Nanobody contacts with a GspH domain-containing protein

A leucine with a greasy, branched side chain stands among mostly polar neighbours on the β-strands that form this binding site. It belongs to the general secretion pathway GspH domain-containing protein of Desulfohalobium retbaense, possibly represented here by a single domain. The binder is a 125-residue nanobody. All structures and binding outcomes below are computational estimates, and none has been measured.

Target sequence: MISSQGAELRSAVRSTRSHLMQARLEALKRYSTITFSLSQNGYNATNSDGNVLLFSKKFPRGVSAVVSSENEEFNFTPLGVVKNKNGRAKSFVFDVKNNKNDSVRMRISAAGNIKVMD

Starting nanobody: QVQLVESGGGLVQTGGSLRLSCAASGRTDDIQNMGWFRQAPGKEREFVSSIQWIVGKTFYANSVKGRFTISRDNAKNTVYLQMNSLKAEDTAVYYCAAGTRPVVKGRPESYYDYWGQGTQVTVSS

Computed backbone of the complex, before any changes:
Amino acid sequence: MISSQGAELRSAVRSTRSHLMQARLEALKRYSTITFSLSQNGYNATNSDGNVLLFSKKFPRGVSAVVSSENEEFNFTPLGVVKNKNGRAKSFVFDVKNNKNDSVRMRISAAGNIKVMD
Amino acid sequence: QVQLVESGGGLVQTGGSLRLSCAASGRTDDIQNMGWFRQAPGKEREFVSSIQWIVGKTFYANSVKGRFTISRDNAKNTVYLQMNSLKAEDTAVYYCAAGTRPVVKGRPESYYDYWGQGTQVTVSS
């Protein structure tokens, strides 16, 4: 068995990508802003007024996100533009890592495209 | 299934500070939020502050914004309330609360499944 921690990392990245895509789709389909909040320990997504939770997910043990502060927030808007908390269109980049220093970088462009960077 | 134990209450003069702690034990894996409520004599219990457990997002009642700070230590299953610039109106029994549904905005008591016994905070003028 090689890289079981690597397999958990890749699985967590696939799940995170799927949840990011879900949040983007909900913003478009419901014409409402969806706020994605990311921390070292996991992430959630809520509507713009914070009354409806779409999901709340914890990373598996040994997997974490690299964030510049306690948490980072970004908004999937109804028109497809991704904005920071100050309302400015912005791309977001973060790493998801395991205890072996394997990491996978994810990028969400200001246009809403979500990529896993190999 | 979850037990909550508050500490740090006491008597303090107006303008002073106190730090409350609340340690959770038992089946804590499903906790999604923790928070603080307070009840003054003859009044209904009111929301003070809460924190989403996984992402750390915080919420405050308007009456305490800028004076109180909620924080957490996930490893110790403990939430803290730093209370600064205390006023006589802050006198109350402070209750720690935890729930298995994430509180996404200062939500009513029905979103909290577990409650502590309370700790008295008295602010004398």

Residues are numbered sequentially along each chain, not by an antibody scheme. In the starting model, the nanobody's CDR1 reaches target S56, its CDR2 lies across the strands carrying S37 to N44, and its CDR3 meets T46, N51 and the leucine, L53. Each trial mutates the best nanobody so far, called the parent, and is compared with it.

1. With K57N in CDR2 and V104Q in CDR3, the binder ends up binding worse in the prediction. In the parent, K57 forms a salt bridge with target E73, and V104 rests against target T46 and N51. The mutations remove a positive charge and make a nonpolar contact polar, and the variant has no reliable pose. Either could be responsible, and both are dropped.

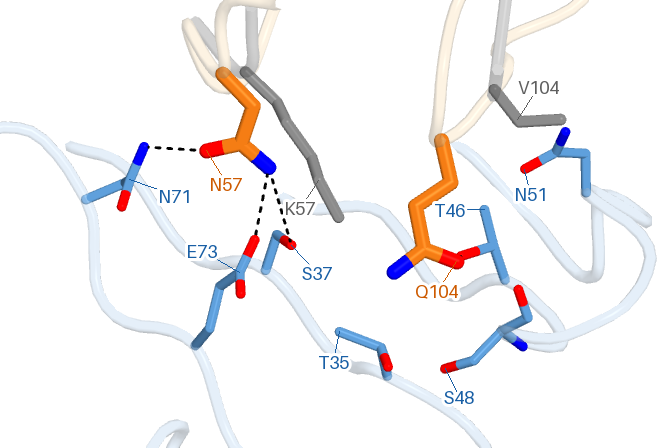
K57N and V104Q near target T46, N51 and E73, with old side chains in gray, new ones in orange and target residues in blue. The close-ups each come from a single predicted structure, whose polar contacts are dashed; some don't hold up in repeat predictions, and the text doesn't count them.

2. Adding P102K to CDR3 is expected to make binding weaker. The parent's proline lies against target L53, whereas the lysine variant cannot be placed with confidence. Replacing proline frees the backbone, which may matter in this particular loop sequence, but no new contacts are available to explain the result. The parent stands.

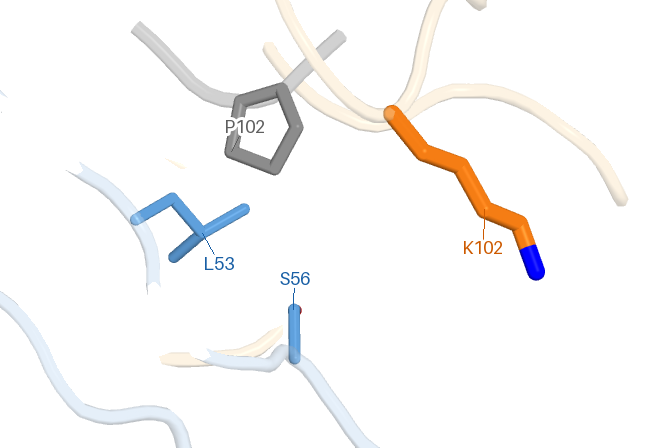
P102K, laid onto the parent's pose, beside target L53 and S56.

3. With V55R in CDR2 and R107M in CDR3, predicted binding falls. V55 nestles against target S37, Y43 and N44 while hydrogen-bonding to N71 through backbone, and R107 touches target N51. A long, charged arginine plausibly fits poorly where a compact valine sat, though the uncertain pose and the second mutation leave this unproven. Neither is kept.

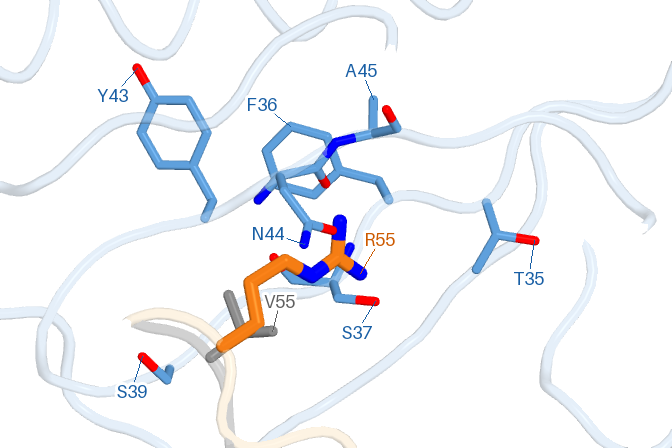
V55R, laid onto the parent's pose, among target S37, S39, Y43 and N44.

4. As for Q52L in CDR2, the modelled binder ends up binding worse. Q52 hydrogen-bonds to target N44, a pairing of amides that leucine cannot reproduce, and the variant finds no dependable placement. Since this mutation stands alone, it suggests that a polar partner for N44 matters. Glutamine stays.

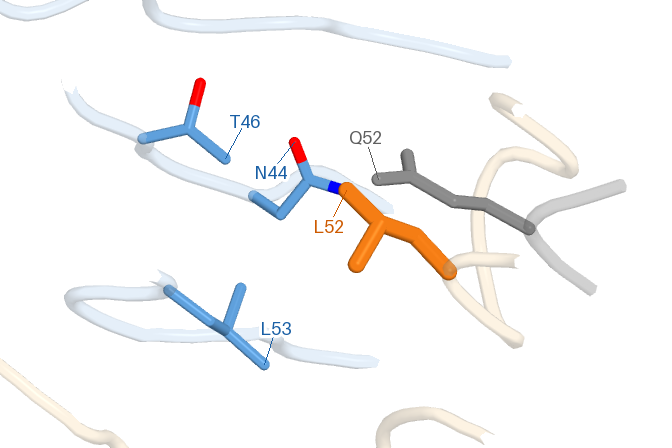
Q52L near target N44, T46 and L53.

5. Introducing I54V in CDR2 and V104F in CDR3 is predicted to weaken binding. I54 makes a backbone hydrogen bond to target S39 and leans on G42, K57 and K58. Valine trims this side chain slightly, while phenylalanine brings a large ring to the spot beside target T46 and N51. Crowding there is a reasonable guess, but no trustworthy pose confirms it. Both are discarded.

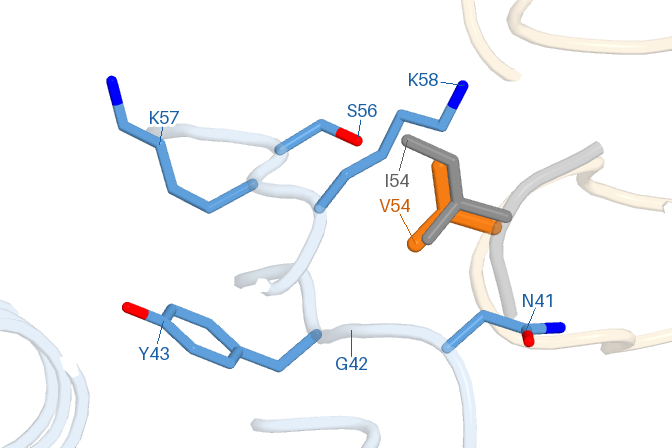
I54V beside target G42, K57 and K58.

6. With K57H and V104D in place, computed binding falls. Histidine is shorter than lysine and mostly uncharged, so it is a poor substitute in the salt bridge to target E73. Aspartate puts a charge where valine lay against target T46 and N51. The pose is again unresolved, the effects cannot be separated, and the starting design remains the parent.

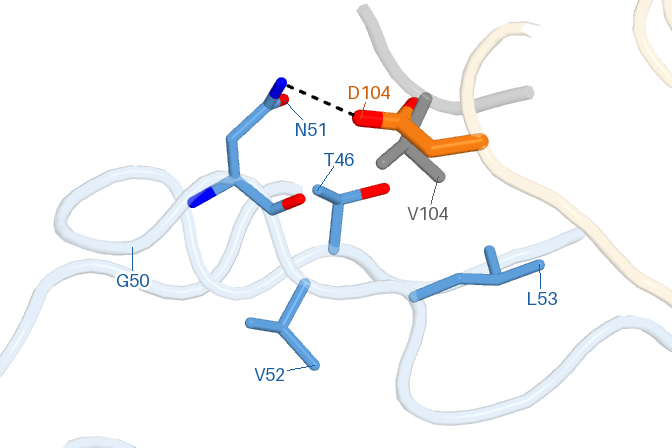
V104D near target T46, N51 and L53.

7. With K105E in CDR3, the binder ends up binding better in the model. The lysine only grazes target N51, whereas the glutamate residue makes a backbone hydrogen bond to it. Binder V104 also gains a backbone-to-backbone bond with N51, and framework N74 now rests against target N41. No salt bridge appears, so the charge reversal may act by letting the loop settle against the target. This variant becomes the parent.

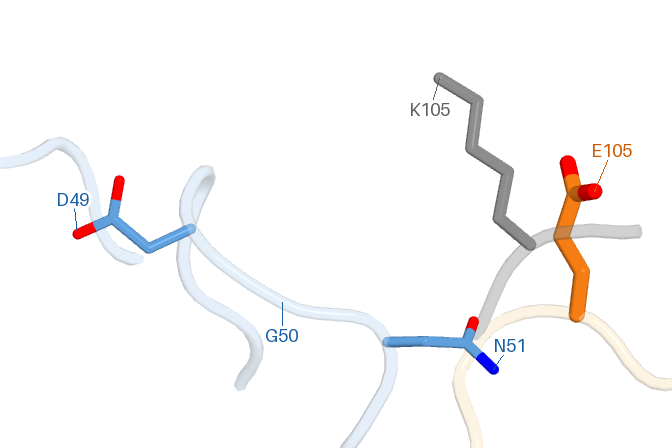
K105E near target D49, G50 and N51.

8. Adding V103I and V104A to CDR3 is expected to make binding tighter. A104 retains both the valine's backbone bond and its packing with target N51, so a methyl group appears sufficient there. I103 only brushes target N51 and L53, where V103 lay against N51, and binder N74 loses its packing with target N41. These contacts do not explain the gain, and both mutations are carried forward.

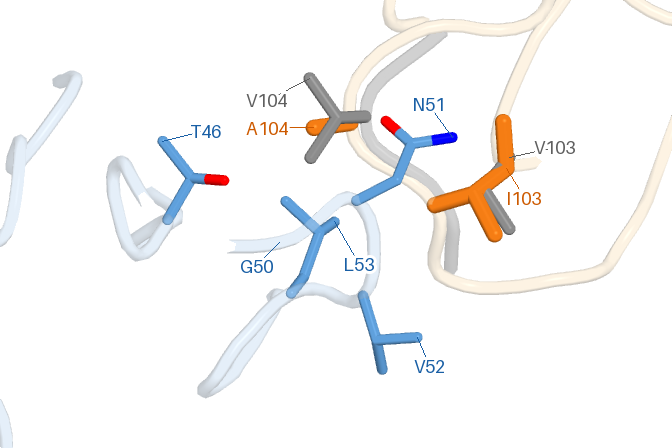
V103I and V104A near target T46, N51 and L53.

9. With A104V and E105G in place, predicted binding falls sharply. Both parent residues bond to target N51 through backbone, and the variant has no credible pose. Valine at 104 was compatible with those bonds in trial 7, so suspicion leans toward glycine, which could loosen the loop, although it is not tested alone. The parent is retained.

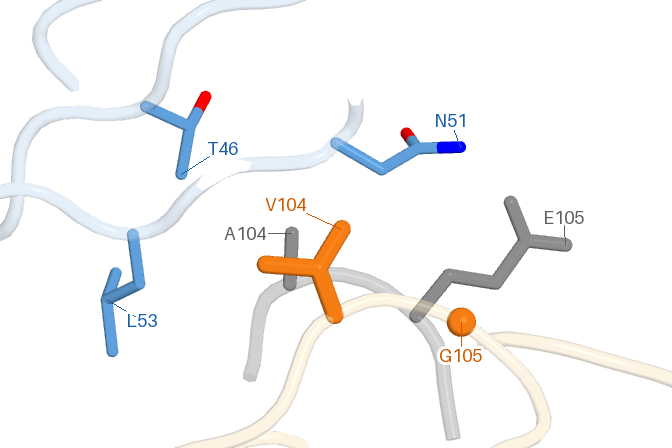
A104V and E105G near target T46, N51 and L53.

10. As for I54V with E105P, the binder is predicted to end up binding far worse. Valine shortens the contact with target G42, K57 and K58. Proline restricts the backbone and removes its amide hydrogen just where E105 bonds to target N51, which could disrupt that pairing. The variant cannot be positioned reliably, so this remains an inference, and both mutations are dropped.

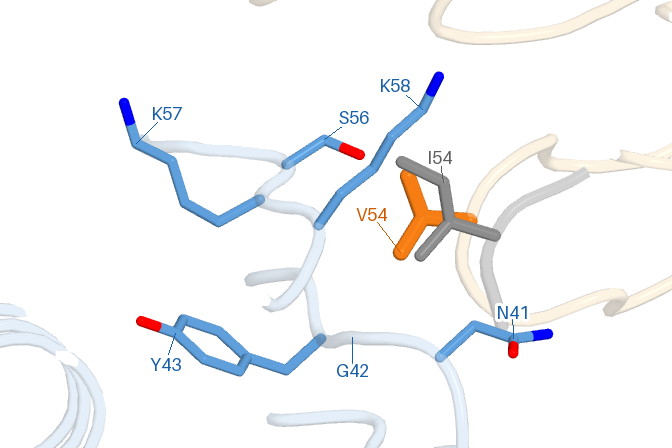
I54V alongside target G42, Y43, K57 and K58.

11. Adding Q32H in CDR1 and G56V in CDR2 is expected to make binding much weaker. Q32 hydrogen-bonds to target S56, and G56 skims target E70 and N71. Histidine alters the reach of the polar group, while valine adds bulk and restricts a backbone that may need glycine's freedom. No convincing pose emerges to distinguish these explanations, and the parent is unchanged.

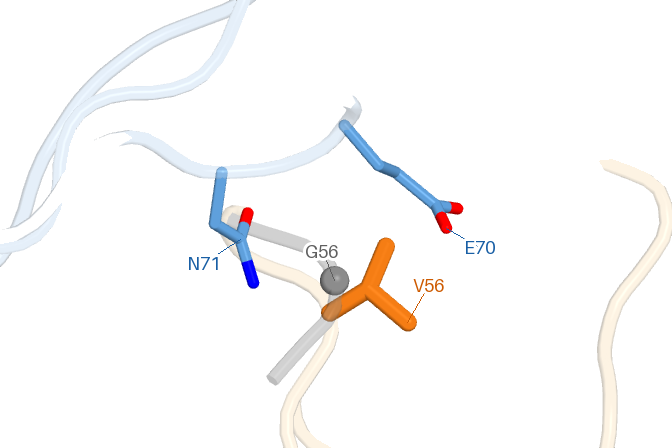
G56V beside target E70 and N71.

12. With P102K and I103V in CDR3, modelled binding rises. K102 keeps the packing and backbone-to-backbone bond that proline has with target L53 in this parent, and the restored V103 touches the target as lightly as isoleucine did. Binder A104 gains contact with target T46, and binder Q32 trades its bond to S56 for packing on L53. P102K was unfavorable in trial 2, so its effect may depend on the surrounding loop, which now contains A104 and E105. Both mutations enter the parent.

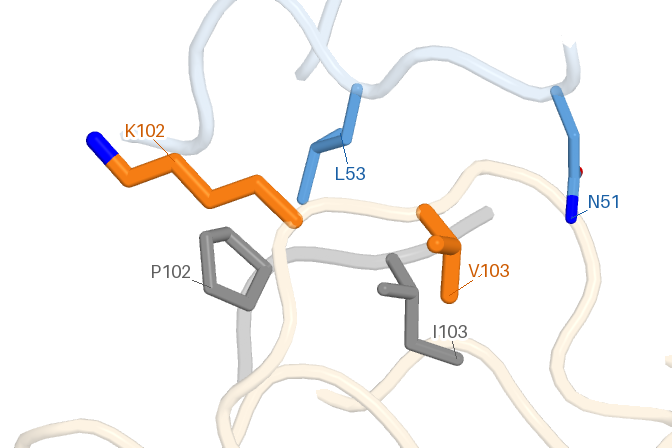
P102K and I103V near target N51 and L53.

13. With Q32L in CDR1 and P108S in CDR3, the binder ends up with better predicted binding. L32 lies against target L53 as glutamine did, but offers a wholly nonpolar surface, a plausible advantage now that the bond to S56 is gone. Neither proline nor serine at 108 contacts the target consistently, although an effect on loop shape is possible. The credit cannot be divided, and both are kept.

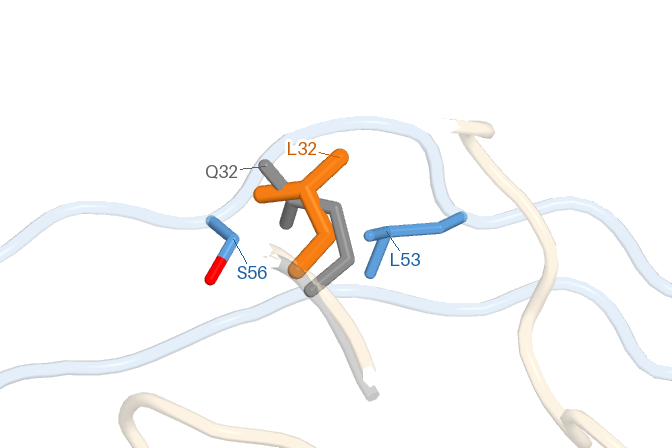
Q32L near target L53 and S56.

14. Adding I54V and E105Y is expected to leave binding about the same. V54 preserves the backbone bond to target S39 and the packing on G42 and K58, and Y105 preserves the backbone bond to target N51. A negative charge at 105 therefore seems dispensable, as would suit a contact made through the main chain. The parent is not replaced.

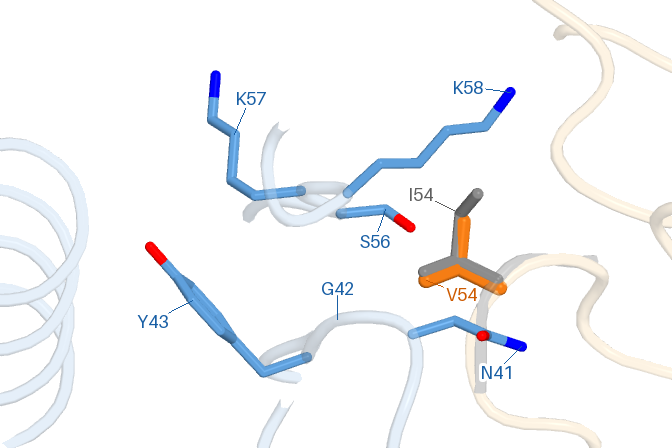
I54V near target N41, G42 and K58.

15. With I54L and G56Y in CDR2, computed binding falls. L54 keeps the isoleucine's contacts and also reaches target N41 and K57. Where glycine scarcely met target N71, tyrosine presses on S39 and E70 and hydrogen-bonds to N41, while binder V55 gains contact with S39. The broader interface does not explain the loss, but strain from replacing glycine would also fit trial 11. Neither mutation is adopted.

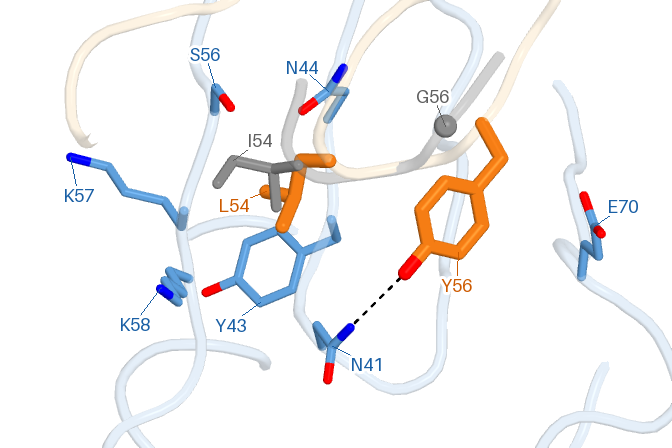
I54L and G56Y near target N41, K57, K58 and E70.

16. As for I54V alone, the binder is predicted to bind about as well as before. Valine keeps the backbone bond to target S39 and the packing on G42 and K58, so isoleucine's extra carbon seems to add little. This points to V104F and E105P as the likelier liabilities in trials 5 and 10, although those had different parents. I54 stays.

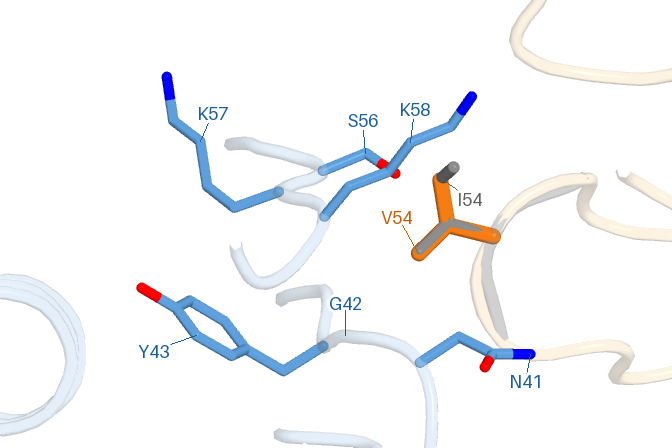
I54V against target G42 and K58.

The best design overall comes from trial 13 and differs from the start by Q32L, P102K, V104A, K105E and P108S. Its predicted binding is far better, and its interface is modelled with confidence.

Final nanobody: QVQLVESGGGLVQTGGSLRLSCAASGRTDDILNMGWFRQAPGKEREFVSSIQWIVGKTFYANSVKGRFTISRDNAKNTVYLQMNSLKAEDTAVYYCAAGTRKVAEGRSESYYDYWGQGTQVTVSS

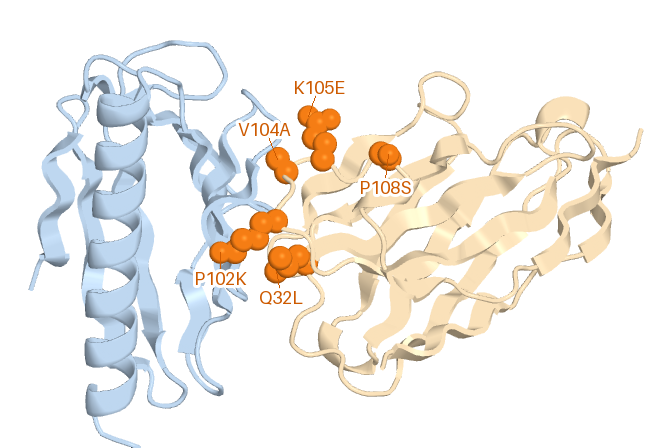
The whole final complex, with the target in pale blue, the nanobody in pale orange and side chains that differ from the start as orange spheres.

Against this target, the predictions favor a CDR3 whose backbone pairs with target N51 and L53 through binder positions 102, 104 and 105. Position 104 suits a small nonpolar residue against target T46 and N51, and 105 accepts glutamate or, tested alongside I54V, tyrosine. Lysine serves at 102 only in the revised loop, where it shares target L53 with a leucine at binder position 32. In CDR2, the predictions favor glutamine at 52 for target N44, isoleucine or valine at 54 for G42 and K58, compact valine at 55 for S37, Y43 and N44, and lysine at 57 for E73.

The clearest thing to avoid is a nonpolar replacement for binder Q52. On weaker evidence from paired mutations, the predictions also disfavor arginine at 55, bulk at 56, loss of the charge at 57, large or polar residues at 104, and glycine or proline at 105.